Scientist: One small alanine near the start of a target helix is touched by both chains of this antibody Fv. The target is a stress-response A/B barrel domain-containing protein from Microbacterium.

Target sequence: MVLFRVRDDVGAASIAAAVTTLHDLGRHVGVVSWAVERSLDERKGVIIAQDGTFADAEAFREWRSSDAHREAADQMARISDWWVADWEQPAT

Starting design: VH: EVQLVQSGGGLVQPGRSLRLSCTASGFALSSYLISWVRQAPGKGLEWVGFIADVENGGTTEYAASVKGRFTISRDDSKSIAYLQMNSLKTEDTAVYYCTRTSPLSDYWGQGTLVTVSS VL: DVVMTQSPLSLPVTPGEPASISCRSSQSLLSSNDSDFVDWYLQKPGQSPQLLIYLLNNRASGVPDRFSGSGSGTDFTLKISRVEAEDVGVYYCMQETPDSQITFGPGTKVDIK

Folding the sequences together gives this model.
């Protein structure tokens, strides 16, 4: 899970482009579920939440090492700061 | 295939109104910011305004030169974006493009000529 | 309002040689991270504009690696390492301001001499 805090000096068209990039990042074959949402609470600025679930740790590593991920991370680094929380889910 | 097909241009007298249409195919219009950009004959590109995607609240922004006279809207059920141009002036004469704003892909309509002349 | 300028406004080129186009904005759009939002567009004769470079230095899909972008603050550059005949047209830089205004440069016409 990632929370992106978009800087205050970023215009609406640039935010929209970033959201599109994050949506497309979830089209990787190993992704089980993917959500990108703009937070309704903006008291601390514009927040974009990315929540992805992967089939297994190998799928996650392949996704994270992809060119698409690198390009998306570079774009988000230009317009935001972020926090990452990743965990493994128990097998059922 | 992503396409933006434009219609609605023509010759109009100063002070009159005209509505341009931009029909999207190959993507969900509601998911994308749509910009209007114009180019006067022999001149450079000038941004007119945009309408944000639904996730970003569908908000509109306009260039100072058209604010209060032009209105951008969309009908997502018909996959059409509109540019309503009121109180037209001769300096509004241009080819008008609709475009799906970058960075993932840049698709532009074919352009529609609007001529504002007596 | 941000004003974008370009230099040169007309650039005659010889195929196979490098070319460089400058873009300058009237104010810095960046804060502490020094990241700029400069895009570059090419309008070939008789065509709609096409995206070349987004976010300063990222090539759009299908754009050859002879195109590169660089710069910071108010000064930006588009370089073509080896000009080809298909590269003729008008090149525009573009920025979005913090108040969501979009501004194009006046364009640089690249033509074969």
């Amino acid at each position: 899970m990632v929370l992106f805090r978009v800087r205050d000096d970023v215009g609406a068209a640039s935010i929209a482009a970033a959201v599109t990039t994050l949506h497309d990042l979830g089209r990787h074959v190993g992704v089980v579920s993917w959500a990108v949402e703009r937070s309704l609470d903006e008291r601390k600025g514009v927040i974009i939440a990315q929540d992805g679930t992967f089939a297994d740790a190998e799928a996650f590593r392949e996704w994270r090492s992809s060119d698409a991920h690198r390009e998306a991370a570079d774009q988000m680094a230009r317009i935001s700061d972020w926090w990452v929380a990743d965990w493994e889910q128990p097998a059922t | 295939e992503v396409q933006l097909v434009q219609s609605g241009g023509g010759l109009v007298q100063p002070g009159r109104s005209l509505r341009l249409s931009c029909t999207a195919s190959g993507f969900a219009l509601s998911s994308y910011l749509i910009s209007w950009v114009r180019q006067a004959p022999g001149k450079g590109l000038e941004w007119v305004g945009f309408i944000a995607d639904v996730e970003n609240g569908g908000t509109t922004e306009y260039a100072a030169s058209v604010k209060g006279r032009f209105t951008i809207s969309r009908d997502d059920s018909k996959s059409i974006a509109y540019l309503q141009m009121n109180s037209l002036k001769t300096e509004d004469t241009a080819v008008y493009y609709c475009t799906r704003t970058s960075p993932l892909s840049d698709y532009w309509g074919q352009g529609t000529l609007v001529t504002v002349s007596s | 309002d941000v004003v974008m300028t370009q230099s040169p406004l007309s650039l005659p080129v010889t195929p196979g040689e490098p070319a460089s186009i400058s873009c300058r904005s009237s104010q810095s759009l960046l804060s502490s991270n020094d990241s700029d939002f400069v895009d570059w567009y090419l309008q070939k004769p008789g065509q709609s504009p096409q995206l070349l470079i987004y976010l300063l230095n990222n090539r759009a899909s299908g754009v050859p690696d002879r195109f590169s972008g660089s710069g910071s603050g108010t000064d930006f550059t588009l370089k073509i390492s080896r000009v080809e005949a298909e590269d003729v047209g008008v090149y525009y830089c573009m920025q979005e301001t913090p108040d969501s205004q979009i501004t194009f440069g006046p364009g640089t016409k690249v033509d074969i001499k």

How does that alanine sit?

Colleague: It is Ala13, against heavy-chain Leu33 and Phe50 and light-chain Glu96. Numbering runs sequentially along each chain. All structures and binding effects here are computed predictions, not experimental findings. Each step mutates the best design so far, the incumbent.

Scientist: The first step is light-chain S35Q with E96L. Ser35 hydrogen-bonds to the backbone of target Arg78. Glu96 touches Gly11 and Ala13 and hydrogen-bonds to Ser14 and the Ala12 to Ser14 backbone. What happens?

Colleague: Predicted affinity is far lower, and no reliable pose emerges. Glutamate can cap the exposed backbone amides at a helix start and leucine cannot, a likely cause, though S35Q may contribute.

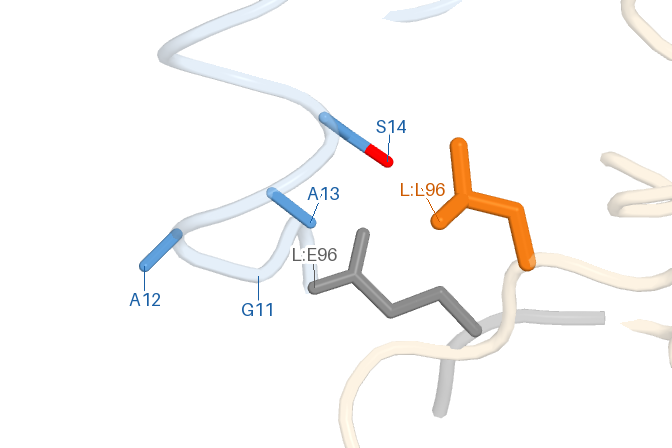
Light-chain E96L by target Gly11 to Ser14, with the old side chain gray, the new one orange and target residues blue. In every panel, a dashed line is a polar contact in that particular model; a bond that most other predictions lack is treated as absent in the text.

Scientist: What about heavy-chain S31E with T101Y? Ser31 grazes target Thr20, and Thr101 makes no lasting contact.

Colleague: The pair is predicted to bind better and becomes the incumbent. Tyr101 rests on target Ala13 and Ala17 and Glu31 brushes Thr20 and Arg27, while heavy-chain Leu104 leaves Thr21. Small alanines plausibly leave room for a ring, but either mutation could be responsible.

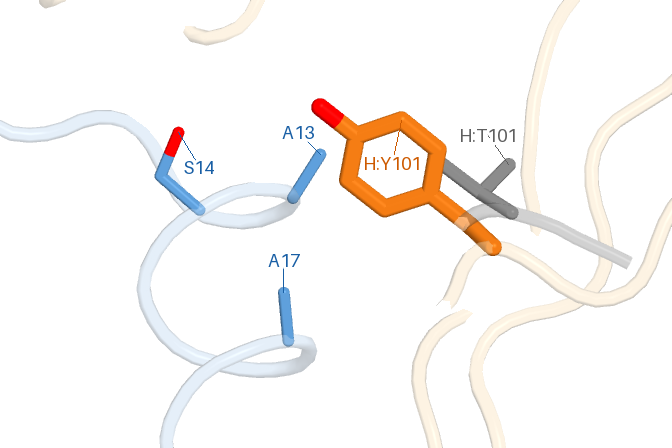
Heavy-chain T101Y with target Ala13, Ser14 and Ala17.

Scientist: Heavy-chain Pro103 lies against target Ala17 and Gln75. What does P103F do?

Colleague: It is predicted to stabilize the complex, so it stays. Phenylalanine keeps both contacts and adds Ser14, and light-chain Tyr54 gains a hydrogen bond to Gln75. The ring probably covers more of the space between the target helices.

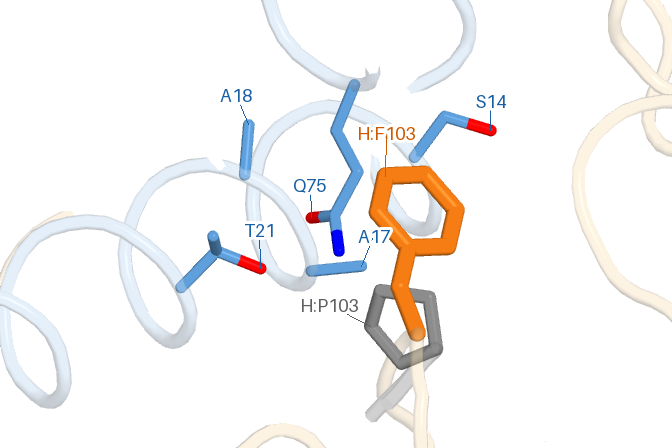
Heavy-chain P103F with target Ser14, Ala17 and Gln75.

Scientist: Next is heavy-chain L33E with Y101S. Leu33 covers target Ala13 and Ala16, and Tyr101 covers Ala13 and Ala17.

Colleague: This is expected to be a much weaker binder, with no dependable pose. A charge beside the alanines and the loss of a ring could each spoil the nonpolar packing.

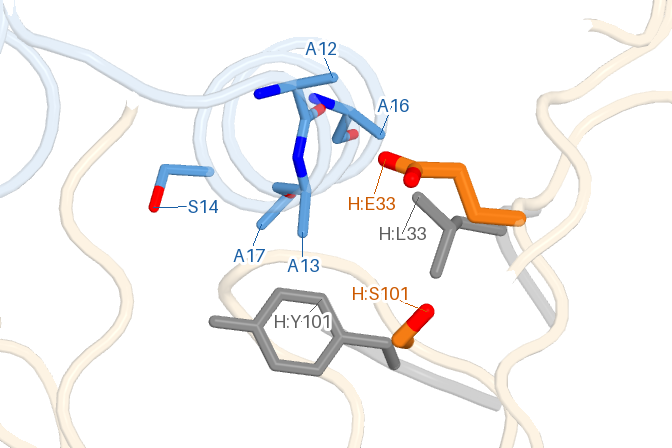
Heavy-chain L33E and Y101S, overlaid on the earlier pose, with target Ala13, Ala16 and Ala17.

Scientist: And light-chain Y54N? That framework tyrosine leans on target Gln75 and hydrogen-bonds to it.

Colleague: Predicted affinity is about the same, so the incumbent stands. Asparagine hardly reaches Gln75, but heavy-chain Leu104 now meets it and Phe103 reaches Ile79, perhaps compensating.

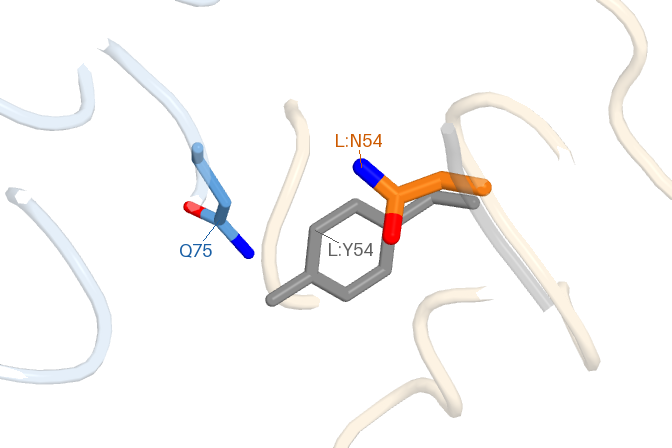
Light-chain Y54N with target Gln75.

Scientist: Take heavy-chain F103W with light-chain S31G. Phe103 contacts target Ser14, Ala17 and Gln75, and Ser31 now only skims Asp9.

Colleague: Predicted binding scarcely moves, and neither is kept. Tryptophan adds Ala18 and Ile79, while glycine has no regular contact. A larger ring seems to fit, though the two effects could cancel.

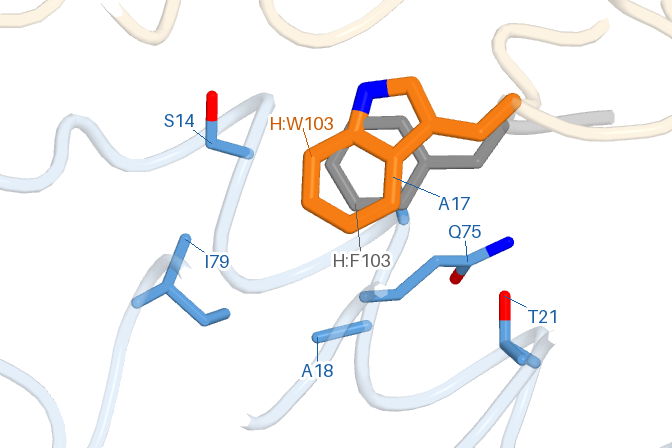
Heavy-chain F103W with target Ser14, Ala17, Ala18, Gln75 and Ile79.

Scientist: Light-chain Ser32 hydrogen-bonds to target Asp9. How does S32R fare?

Colleague: It is predicted to bind about as well and is not adopted. Arginine forms no lasting contact, even with Asp9. Light-chain Phe37 trades Val10 for Arg78, which Leu56 also meets, while Leu55 loses its backbone bond there. The serine's bond appears dispensable.

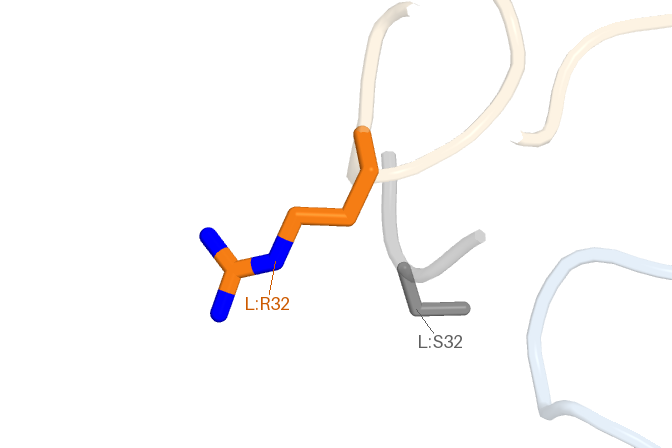
Light-chain S32R, with the old binder overlaid on the new pose and no target residue near enough to draw.

Scientist: Now heavy-chain F50W with E55K. Phe50 sits on target Ala12 and Ala13. Glu55 touches Val19 and the like-charged Glu37.

Colleague: Together they are predicted to destabilize the complex. Tryptophan keeps both alanines, lysine only grazes His23 and Glu37, and light-chain Tyr54 loses its bond to Gln75. Reversing the charge yields no salt bridge, and lost packing on Val19 or the bulkier ring may be costly.

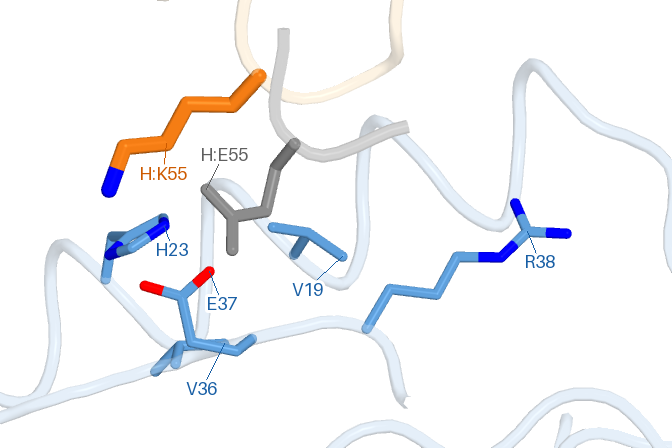
Heavy-chain E55K with target Val19, His23 and Glu37.

Scientist: What of light-chain S100R? The serine hydrogen-bonds to the backbone of target Ala12.

Colleague: It is predicted to bind far worse, and its placement is uncertain. Arginine is probably too large here, and its positive charge ill suits the positive end of a helix dipole.

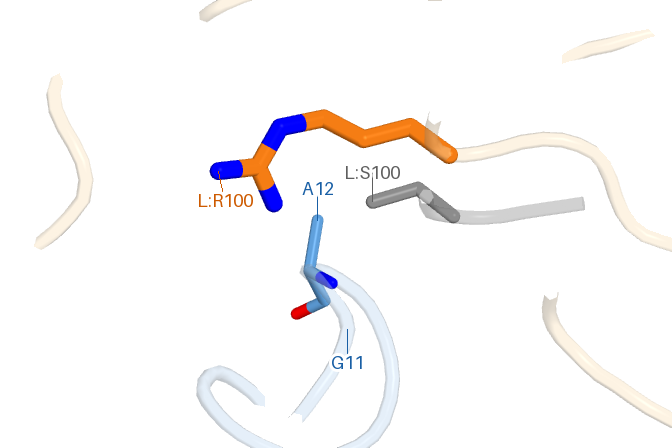
Light-chain S100R with target Gly11 and Ala12.

Scientist: Suppose heavy-chain Phe103, on target Ser14, Ala17 and Gln75, takes the mutation F103I.

Colleague: Predicted affinity is lower. Isoleucine retains only Gln75, which suggests that hydrophobicity without a ring's reach is not enough.

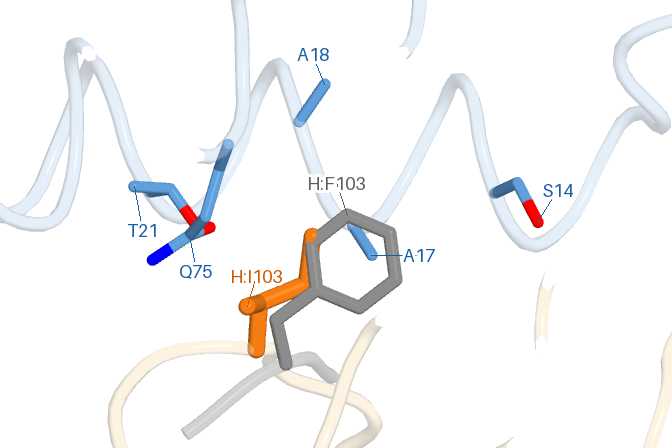
Heavy-chain F103I with target Ser14, Ala17 and Gln75.

Scientist: And heavy-chain F50I with Y101G? Both rings touch target Ala13, with Phe50 also on Ala12 and Tyr101 on Ala17.

Colleague: That variant is expected to be a far weaker binder, without a trustworthy pose. Removing both rings likely uncovers the alanine patch, and glycine may loosen the loop, but their shares cannot be separated.

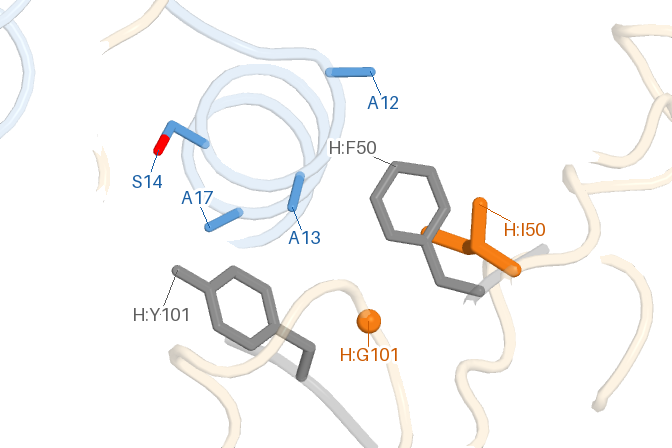
Heavy-chain F50I and Y101G, overlaid on the earlier pose, with target Ala12, Ala13 and Ala17.

Scientist: The next step is heavy-chain E55V, replacing the glutamate beside target Val19 and Glu37.

Colleague: Predicted affinity is higher, making this the incumbent. Valine nestles against Val19 and the strand residues Val36, Glu37 and Arg38. Relief from charge repulsion probably helps, but lysine removed that too, so compact nonpolar packing may also matter.

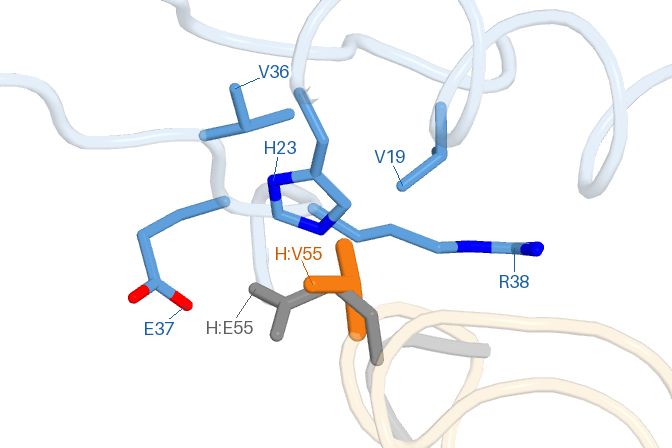
Heavy-chain E55V with target Val19, Val36, Glu37 and Arg38.

Scientist: How about heavy-chain L104G with light-chain N58S? Leu104 brushes target Glu71 and Gln75, and Asn58 hydrogen-bonds to Arg78.

Colleague: They are predicted to stabilize the complex, and both carry forward. Glycine makes no persistent contact, serine keeps the Arg78 bond, and light-chain Ser100 now also rests against Ala12. These contacts do not clearly explain the gain.

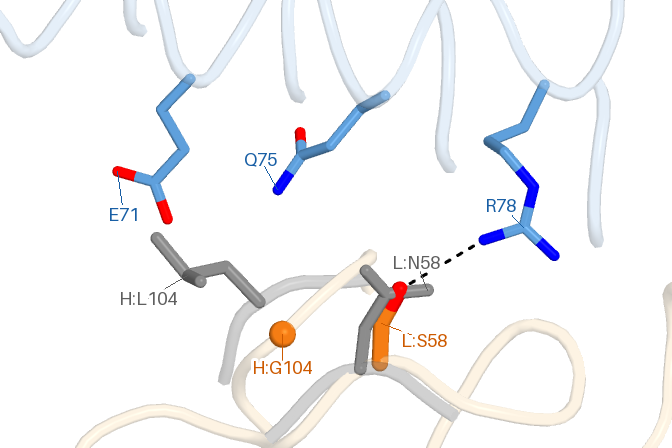
Heavy-chain L104G and light-chain N58S with target Glu71, Gln75 and Arg78.

Scientist: Consider heavy-chain F103Q with light-chain L56Y. Phe103 now spans target Ser14, Ala17, Ala18, Gln75 and Ile79, while Leu56 grazes Arg78.

Colleague: The pair is predicted to bind worse. Glutamine keeps Ala17 and bonds to Thr21 but gives up the rest, and tyrosine still only skims Arg78. Heavy-chain Glu31 and Tyr32 lose bonds to Thr20 and Asp24, and Val55 leaves Val36. Losing the ring is the likelier cause, given the isoleucine result.

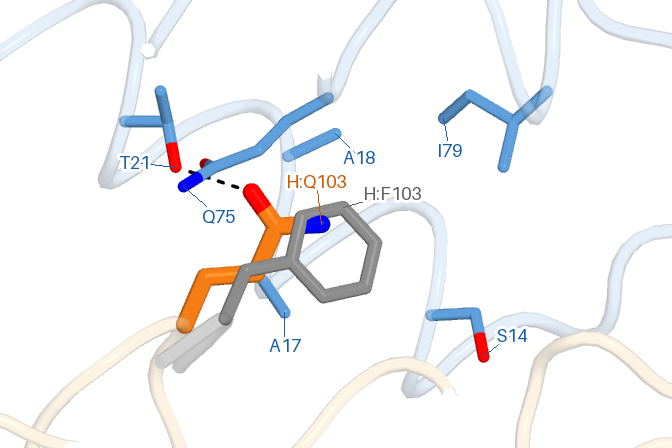
Heavy-chain F103Q with target Ser14, Ala17, Thr21, Gln75 and Ile79.

Scientist: What about light-chain L30V with D34G? Neither residue consistently touches the target.

Colleague: Predicted affinity is essentially unchanged, and the incumbent remains. The replacements also stay clear of the target, which probably explains it.

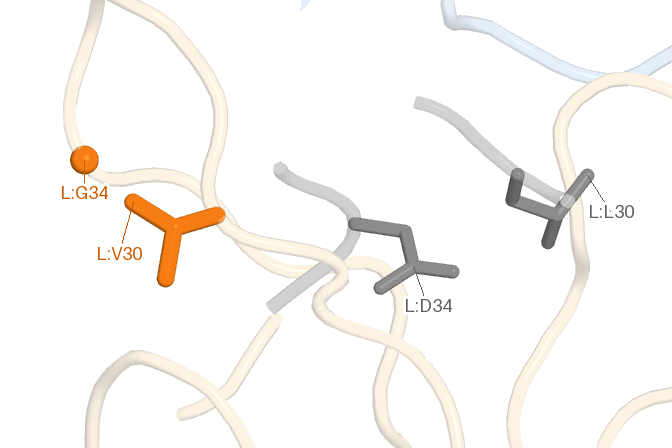
Light-chain L30V and D34G, with the old binder overlaid on the new pose and no target residue in range.

Scientist: Light-chain Leu55 lies against target Arg78, with a backbone hydrogen bond to it. What does L55D do?

Colleague: It is predicted to destabilize the complex. Aspartate keeps those contacts but forms no salt bridge. Light-chain Asp36 loses its salt bridge to Arg7, and Phe37 shifts from Val10 and Ser14 to Arg78. The added charge may disturb the neighboring loop.

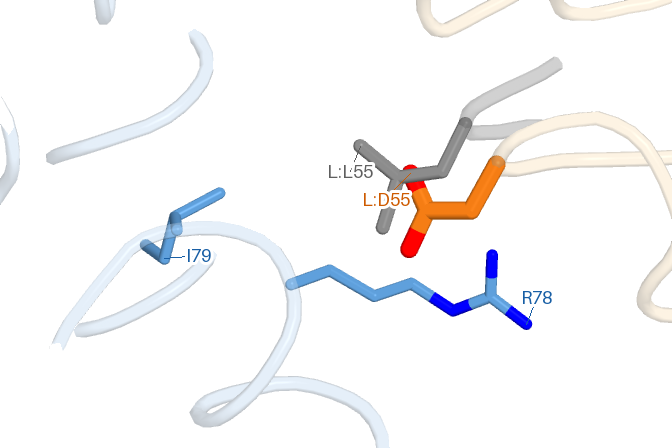
Light-chain L55D with target Arg78 and Ile79.

Scientist: And heavy-chain A28I with light-chain L30V, both without stable target contacts?

Colleague: The variant is expected to be neither a stronger nor a weaker binder, and is set aside. Neither new side chain engages the target, so there is presumably little to gain.

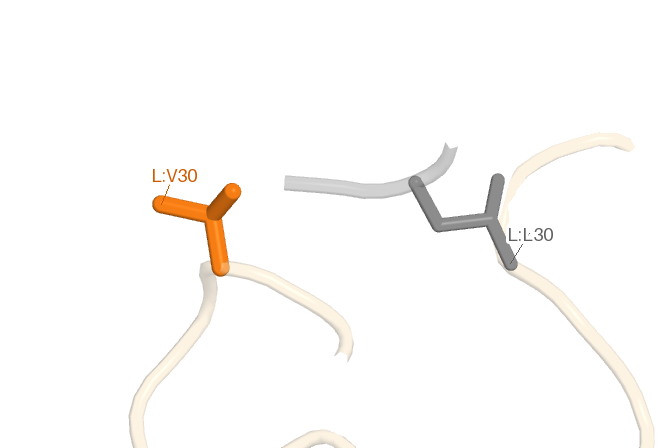
Light-chain L30V, with the old binder overlaid on the new pose and no target residue close enough to show.

Scientist: Which design is best overall?

Colleague: The one with heavy-chain S31E, E55V, T101Y, P103F and L104G and light-chain N58S. It has a confidently modelled interface and is predicted to bind far better than the start.

Final design: VH: EVQLVQSGGGLVQPGRSLRLSCTASGFALSEYLISWVRQAPGKGLEWVGFIADVVNGGTTEYAASVKGRFTISRDDSKSIAYLQMNSLKTEDTAVYYCTRYSFGSDYWGQGTLVTVSS VL: DVVMTQSPLSLPVTPGEPASISCRSSQSLLSSNDSDFVDWYLQKPGQSPQLLIYLLNSRASGVPDRFSGSGSGTDFTLKISRVEAEDVGVYYCMQETPDSQITFGPGTKVDIK

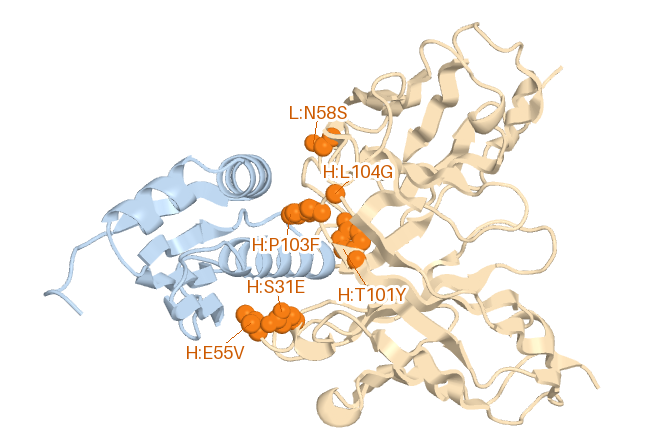
The final complex, with the target pale blue, the binder pale orange and side chains that differ from the start as orange spheres.

Scientist: So what does this target want from a binder?

Colleague: The predictions favor nonpolar cover for its alanine-rich helix, from heavy-chain Leu33, Phe50 and Tyr101, though these were changed only in paired mutations. They favor an aromatic ring at heavy-chain 103, reaching toward target Gln75 and Ile79, and a compact nonpolar residue at heavy-chain 55, beside Val19 and Glu37. The helix start suits hydrogen-bonding partners, namely light-chain Glu96 and a small serine at 100.

Around the rim of the modelled interface, heavy-chain Glu31 pairs with target Arg27 and light-chain Asp36 with Arg7, while light-chain Leu55, Asn57 and Ser58 hold Arg78. The predictions argue against stripping rings from the alanine patch, crowding the helix start, or adding a charge merely because its opposite is nearby, as with aspartate at light-chain 55.